Side-chain replacements in an antibody Fv directed at the Epsin-2 ENTH domain

The binder covers a surface of helices and adjoining loops on the ENTH domain of Saccharomyces cerevisiae Epsin-2, where aromatic and aliphatic side chains lie among charged ones. All structures and effects on binding described here are presumably reasonable computational estimates, and none is a measurement.

Target sequence: NMMKGYSSTQVLVRDATANDSRTPSIDTLDDLAQRSYDSVDFFEIMDMLDKRLNDKGKYWRHVAKSLTVLDYLVRFGSENCVLWCRENFYVIKTLREFRHENESGFDEGQIIRVKAKELVSLLNDEERLREER

Starting binder: VH: QVQLVESGGGLIQPGGSLRLSCAASGFTFSDYSMSWVRQAPGKGLEWVSVIYDEGSTNYADSVKGRFTISRDNSKNTLYLQMNSLRAEDTAVYYCARLGFWGDDSGYWGQGTLVTVSS VL: QSALTQPPSASGSPGQSVTISCTGTSSDVGGFSYFSWYQQHPGKAPKLMIYEDDERASGVPDRFSGSKSGNTASLTVSGLQAEDEADYYCSSFDVRRGIFVFGGGTKLTVL

In silico complex, binder last:
């Protein structure tokens, strides 16, 4: 939905998870992590991530980049990011079985499965997660 | 080709136990979550249980505490241990690979009949 | 508790179109994953027809189509043929509970 008046936080998370070949920069990830401590910004970030984690296979970059952002937020953002992942654990867990191939048969879903597996592993290891934070 | 073949169904008295097996082939079994789905005679499909690729499980409320799903990845086999069987457990039991995201999973075995009757 | 509600029956004449609905009890977008549709002929195992809300499974004729609007998924069968007479089930994954859910089924009769 392309509505007028996207906030600066909404623009930032949309850019970080855009359907293109760019990789979100560390500066962008740091900015989102800092913003995650504000309740309004937190909601805007997670709302967009939730939407893009649920995107179809042709928008696999939305899914892949959303996992990248989420992994960063779990490590360096507000603890509310960890709680959000706990409440939405089955979305992340089932993305370990995400499947998508392009017209040439290339497995575009593999990176998503890898990222989902790594995030689930981190979320299940409370000692490691505490250390990373 | 994905193939799922159930076995172990039969006639059992209430309170009894049965173990169903499902032999899987045509895919890397250990990479996928697997489910049991049942269908009572003349009724609709009822999901029973899932076991995820890493071994965690979930169950329908109607069978929780009585049924145990398990897998042996070295044998490409899915199991359902059914204890304390009741008449309402009478159904055809299907082994299924159900998809979550972005794949055309939805493979089913032929089913095995479990009849719970005095 | 979210349930998927389907009409118990539907009918159409050969060549016509029939649409079968599947409605969740919650309008929360994050409550269900993609919807799938299964066809089941008597005595047979279910067969996947539609996955990812609107993608046809391999070998499924293009007269079968799926769509989703809000919390309602729809299966449309156009150009109805005698072999389309079967039971049809919608299904989805309840992401909050971590369980699969099936609708109650719709018996499609070709008149």
């Amino acid at each position: 939905n392309m509505m007028k008046g996207y906030s600066s936080t909404q623009v930032l998370v949309r850019d970080a998870t855009a359907n293109d070949s760019r990789t979100p920069s560390i500066d962008t990830l740091d900015d989102l992590a800092q913003r995650s401590y504000d309740s309004v910004d937190f909601f805007e970030i997670m709302d967009m991530l939730d939407k893009r984690l649920n995107d179809k296979g042709k928008y696999w970059r939305h899914v892949a980049k959303s996992l990248t952002v989420l992994d960063y937020l779990v490590r360096f953002g507000s603890e509310n990011c960890v709680l959000w992942c706990r409440e939405n654990f089955y979305v992340i867990k089932t993305l370990r079985e995400f499947r998508h191939e392009n017209e040439s048969g290339f497995d575009e879903g593999q990176i998503i499965r890898v990222k989902a597996k790594e995030l689930v592993s981190l979320l299940n290891d409370e000692e490691r997660l505490r250390e990373e934070r | 080709q994905v193939q799922l073949v159930e076995s172990g169904g039969g006639l059992i008295q209430p309170g009894g136990s049965l173990r169903l097996s499902c032999a899987a082939s045509g895919f890397t079994f250990s990479d996928y979550s697997m489910s049991w789905v049942r269908q009572a005679p003349g009724k609709g499909l009822e999901w029973v249980s899932v076991i995820y690729d890493e071994g965690s499980t979930n169950y329908a409320d109607s069978v929780k505490g009585r049924f145990t799903i398990s897998r042996d990845n070295s044998k490409n086999t899915l199991y359902l241990q059914m204890n304390s069987l009741r008449a309402e457990d009478t159904a055809v039991y299907y082994c299924a690979r159900l998809g979550f995201w972005g794949d055309d999973s939805g493979y089913w075995g032929q089913g095995t009949l479990v009849t719970v009757s005095s | 508790q979210s349930a998927l509600t389907q009409p118990p029956s539907a009918s159409g004449s050969p060549g016509q179109s029939v649409t079968i609905s599947c409605t969740g009890t919650s309008s929360d977008v994050g409550g269900f994953s993609y919807f799938s549709w299964y066809q089941q002929h008597p005595g047979k195992a279910p067969k996947l027809m539609i996955y990812e809300d609107d993608e046809r499974a391999s070998g499924v004729p293009d007269r079968f189509s799926g769509s989703k609007s809000g919390n309602t998924a729809s299966l449309t069968v156009s150009g109805l043929q005698a072999e389309d007479e079967a039971d049809y089930y919608c299904s989805s994954f309840d992401v909050r509970r971590g369980i699969f859910v099936f609708g109650g089924g719709t018996k499609l009769t070709v008149l």

Binder residues are marked HC (heavy chain) or LC (light chain), and unmarked residues belong to the target. Numbering runs sequentially along each chain. Each round modifies the baseline, meaning the best design so far.

Round 1. In this binder, replacing HC aspartate 53 with asparagine and HC phenylalanine 100 with aspartate greatly reduces predicted binding. In the baseline, HC Asp53 in CDR-H2 forms a salt bridge with Arg96, although it lies near the like-charged Glu97, and HC Phe100 in CDR-H3 rests against Thr94 and Glu97. The variant cannot be placed reliably on the target. Losing the salt bridge or trading the ring for a carboxylate beside Glu97 could each be costly, but their effects cannot be separated. Neither replacement is kept.

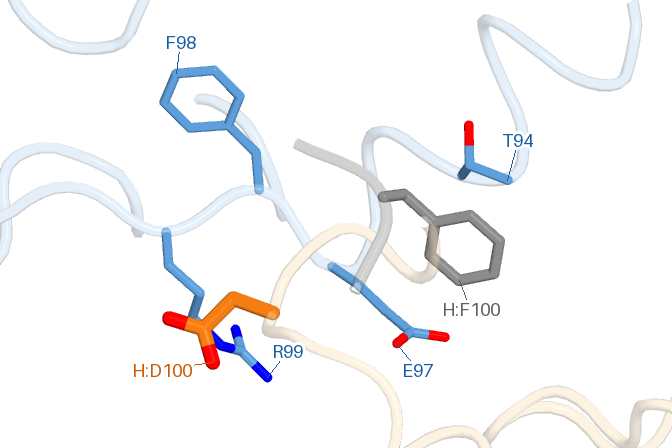
HC phenylalanine 100 to aspartate, overlaid on the earlier pose near Thr94, Glu97, Phe98 and Arg99, with the old side chain gray, the new one orange and target residues blue. Here and below, any dashes link polar atoms that lie close in one sampled model; the text goes by what most predictions agree on, which may be fewer bonds.

Round 2. As a result of changing LC glycine 98 to methionine, much of the predicted affinity is lost. This CDR-L3 glycine only grazes Tyr90, and the variant has no dependable binding geometry. The loop may lack room for a side chain or need glycine's backbone flexibility. Glycine stays.

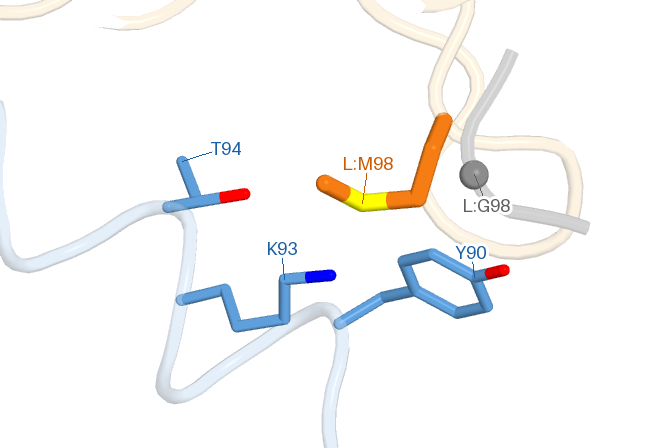
LC glycine 98 to methionine, with Tyr90, Lys93 and Thr94.

Round 3. With LC phenylalanine 32 to arginine and LC valine 95 to tyrosine, the binder is predicted to bind more tightly. LC Phe32 in CDR-L1 has no stable partner, whereas arginine forms a salt bridge with Asp50 and a hydrogen bond to Asn88. In CDR-L3, LC Val95 meets only Val91, while the larger tyrosine also covers Tyr90 and Thr94. These gains apparently outweigh losses in CDR-H3, where HC Trp101 gives up hydrogen bonds to Thr94 and the Arg99 backbone, and HC Asp103 no longer lies against Arg99. Both replacements enter the baseline, and neither can be credited alone.

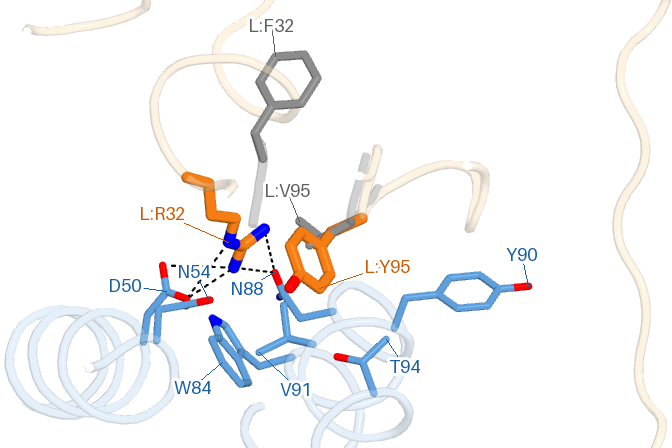
LC phenylalanine 32 to arginine and LC valine 95 to tyrosine, with Asp50, Asn88, Tyr90, Val91 and Thr94.

Round 4. Computationally, the binder carrying LC arginine 32 to lysine binds comparably to the baseline. Lysine preserves the links to Asp50 and Asn88, and HC Trp101 regains its hydrogen bond to Thr94. Either long, positive side chain seems to suit this site. Arginine is retained.

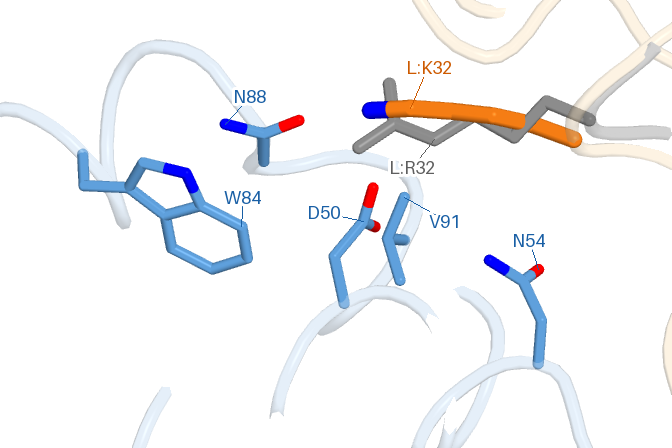
LC arginine 32 to lysine, with Asp50, Asn54 and Asn88.

Round 5. In this binder, LC phenylalanine 93 to alanine sharply reduces modelled binding. The CDR-L3 ring lies against Tyr90 and Thr94, while alanine makes no lasting contact. LC Tyr95 also loses Tyr90, HC Phe100 loses Glu97, and LC Arg32 loses Asn88. New hydrogen bonds from LC Tyr34 to the Asp55 backbone and from LC Arg96 to Asn88 do not compensate. The ring probably supports the surrounding interface, and it is kept.

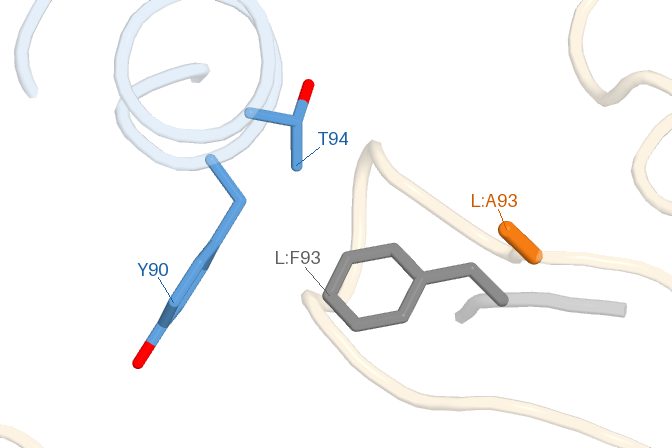
LC phenylalanine 93 to alanine, with Tyr90 and Thr94.

Round 6. As a result of changing LC tyrosine 34 to histidine, predicted affinity is gained. The CDR-L1 tyrosine hydrogen-bonds to the backbone of Asn54 and Lys56 and leans on Lys56, whereas histidine keeps only the Asn54 bond. In CDR-L2, LC Glu52 gains a hydrogen bond to the Gly57 backbone and LC Glu55 settles against Lys56, while elsewhere HC Glu54 loses its salt bridge with Arg96. The smaller ring may let CDR-L2 approach this target loop. Histidine joins the baseline.

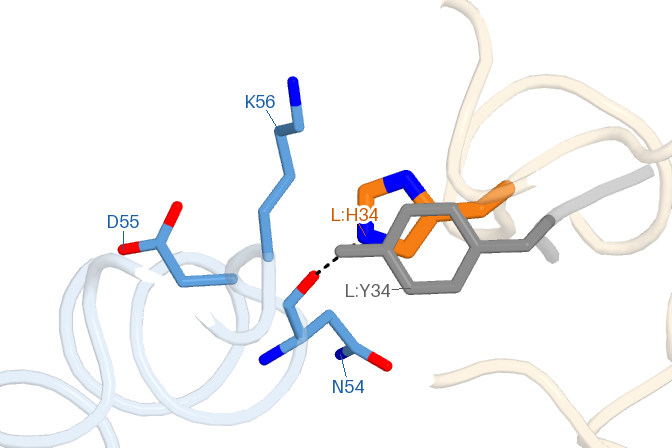
LC tyrosine 34 to histidine, with Asn54, Asp55 and Lys56.

Round 7. With HC aspartate 104 to asparagine, the binder is expected to bind about as tightly. The CDR-H3 aspartate only brushes Arg99 and asparagine has no persistent contact, so this charge seems to contribute little. The baseline is unchanged.

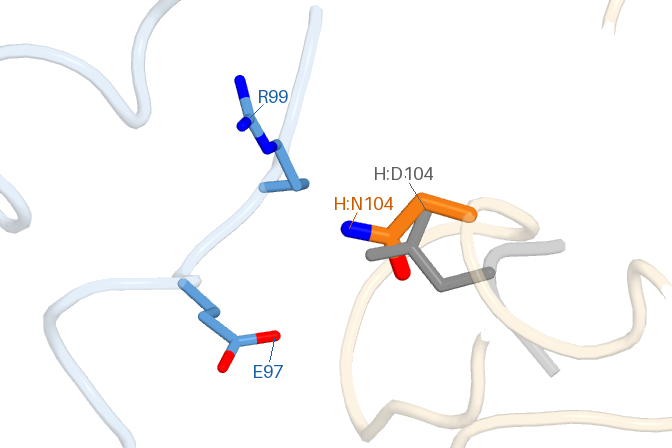
HC aspartate 104 to asparagine, with Glu97 and Arg99.

Round 8. Computationally, the binder carrying HC tyrosine 52 to phenylalanine binds on a par with the baseline. Either ring at this CDR-H2 position sits against Tyr90 and Lys93, suggesting that the hydroxyl is dispensable. Tyrosine remains.

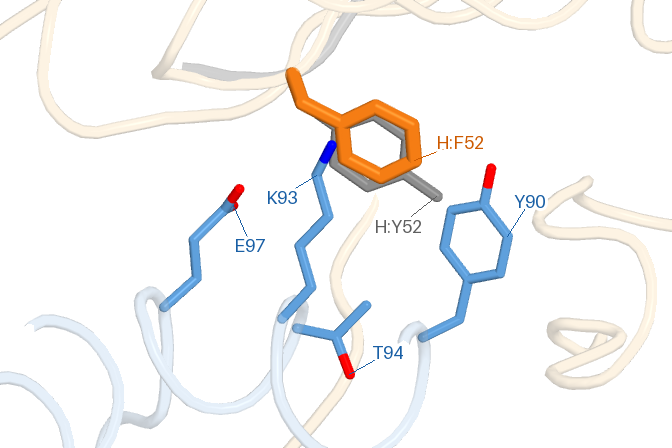
HC tyrosine 52 to phenylalanine, with Tyr90, Lys93, Thr94 and Glu97.

Round 9. In this binder, HC tyrosine 52 to glutamine reduces predicted binding. Packing against Tyr90 and Lys93 gives way to a hydrogen bond with Arg96, and HC Glu54 recovers its salt bridge to that arginine. Since phenylalanine is tolerated, the broad aromatic face is probably worth more than these polar contacts. The replacement is dropped.

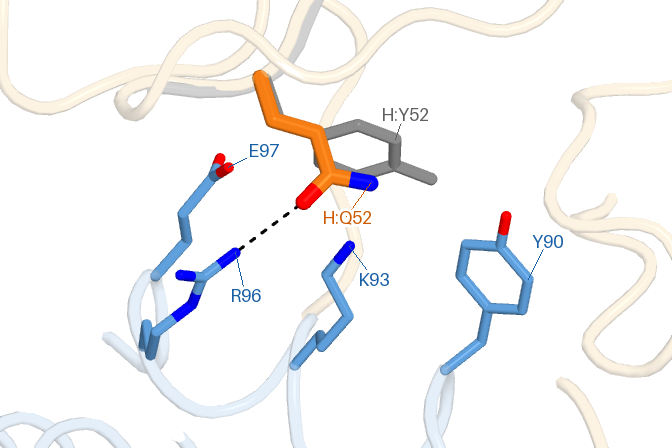
HC tyrosine 52 to glutamine, with Tyr90, Lys93 and Arg96.

Round 10. As a result of changing HC glutamate 54 to glutamine, computed affinity falls. The CDR-H2 glutamate forms a salt bridge with Lys93, whereas the neutral amide merely rests on Arg96, and HC Tyr52 loses its contact with Lys93. Because the side chains are similar in size, charge is the likely difference. Glutamate stays.

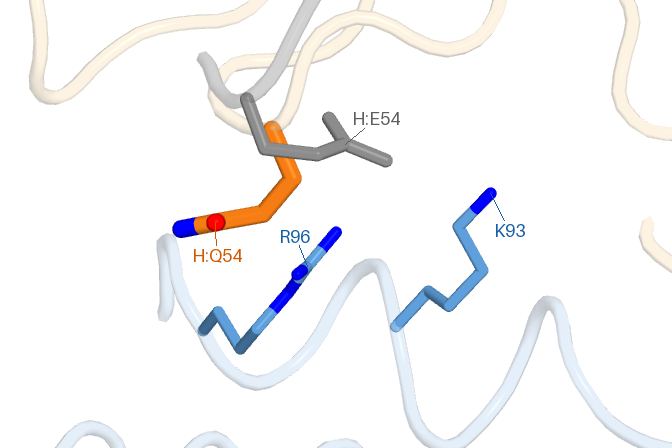
HC glutamate 54 to glutamine, with Lys93 and Arg96.

Round 11. With HC aspartate 31 to glutamine, the binder is predicted to hold the target about as tightly. The CDR-H1 aspartate skims Glu97 and Arg99. Glutamine hydrogen-bonds to Arg99 through its own backbone, so the side chain itself may matter little. It is not carried forward.

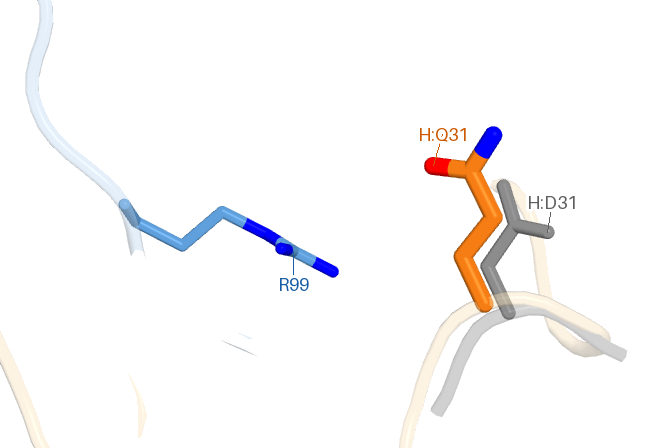
HC aspartate 31 to glutamine, with Arg99.

Round 12. Computationally, the binder carrying HC tyrosine 32 to asparagine binds much like the baseline. This CDR-H1 position trades packing against Arg99 for a hydrogen bond to it, and HC Asp53 is no longer close to Glu97. The changes may roughly cancel, and tyrosine is retained.

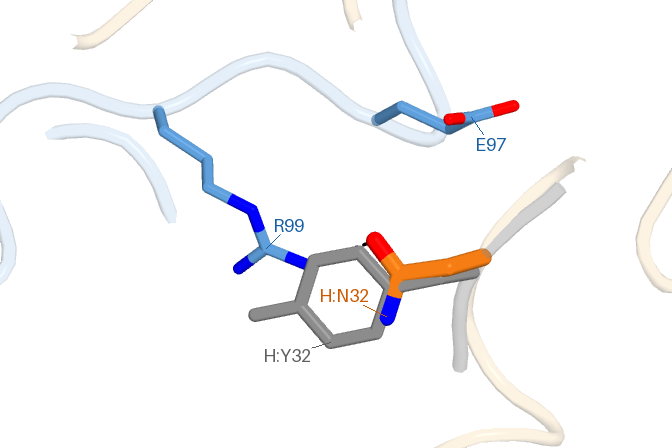
HC tyrosine 32 to asparagine, with Glu97 and Arg99.

Round 13. In this binder, LC phenylalanine 93 to tyrosine does not appreciably alter predicted binding. In the current baseline the phenylalanine contacts Thr94, and tyrosine reaches Tyr90 as well. Taken with the alanine result, this suggests that the ring matters more than the hydroxyl. Phenylalanine remains.

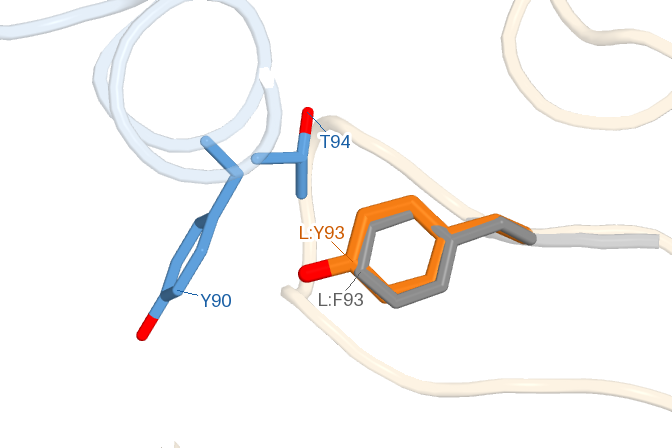
LC phenylalanine 93 to tyrosine, with Tyr90 and Thr94.

Round 14. As a result of changing HC tryptophan 101 to glutamine, modelled affinity is gained. The CDR-H3 tryptophan lies against Thr94, Leu95 and Phe98. Glutamine instead hydrogen-bonds to the backbone of Leu53 and Asp55, fits against Asn54 and Phe98, and restores the main-chain bond with Arg99. LC Arg32 also gains contact with Val91, and LC Glu55 forms a salt bridge with Lys58. A slender, flexible amide plausibly satisfies backbone groups that the bulky indole cannot. Glutamine is adopted.

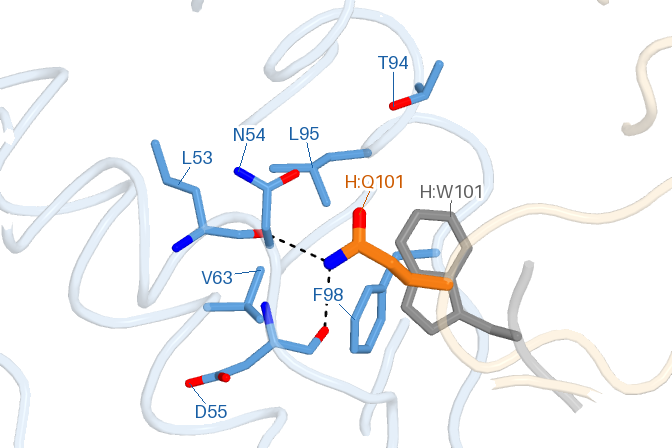
HC tryptophan 101 to glutamine, with Leu53, Asn54, Asp55, Thr94, Leu95 and Phe98.

The best design combines LC Arg32, LC His34, LC Tyr95 and HC Gln101. It is predicted to bind far better than the starting binder, and its interface is modelled with confidence.

Final binder: VH: QVQLVESGGGLIQPGGSLRLSCAASGFTFSDYSMSWVRQAPGKGLEWVSVIYDEGSTNYADSVKGRFTISRDNSKNTLYLQMNSLRAEDTAVYYCARLGFQGDDSGYWGQGTLVTVSS VL: QSALTQPPSASGSPGQSVTISCTGTSSDVGGRSHFSWYQQHPGKAPKLMIYEDDERASGVPDRFSGSKSGNTASLTVSGLQAEDEADYYCSSFDYRRGIFVFGGGTKLTVL

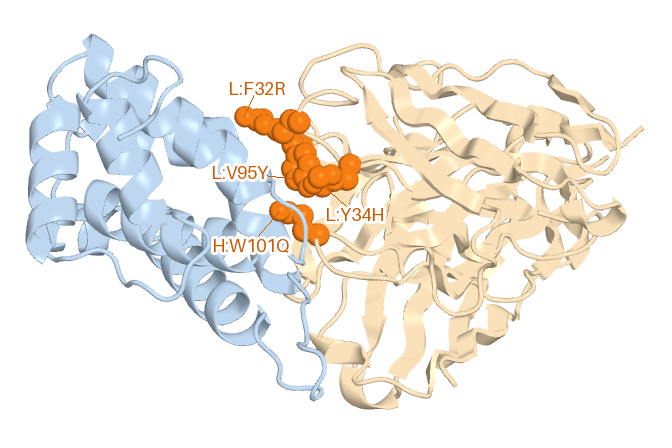
The whole final complex, with the target pale blue, the binder pale orange and the side chains that differ from the start as orange spheres.

The predictions favor aromatic side chains over the helical patch of Tyr90, Val91, Lys93 and Thr94. Phenylalanine or tyrosine serves at LC 93 and HC 52. LC Tyr95 and HC Phe100 fit the same pattern, although neither is tested alone. Around this patch, the predictions favor complementary charge: an acid at HC 54 for Lys93, and probably arginine or lysine at LC 32 for Asp50. Along the backbone from Leu53 to Gly57, they prefer moderately sized hydrogen-bonding residues, HC Gln101 and LC His34, to larger rings, with acidic CDR-L2 residues meeting Lys56 and Lys58.

The replacements tried at HC 31, HC 32 and HC 104 make little predicted difference. The predictions argue against removing the ring at LC 93 or HC 52, neutralizing HC Glu54, placing a bulky residue such as methionine at LC 98, and combining a neutral HC 53 with an acidic HC 100.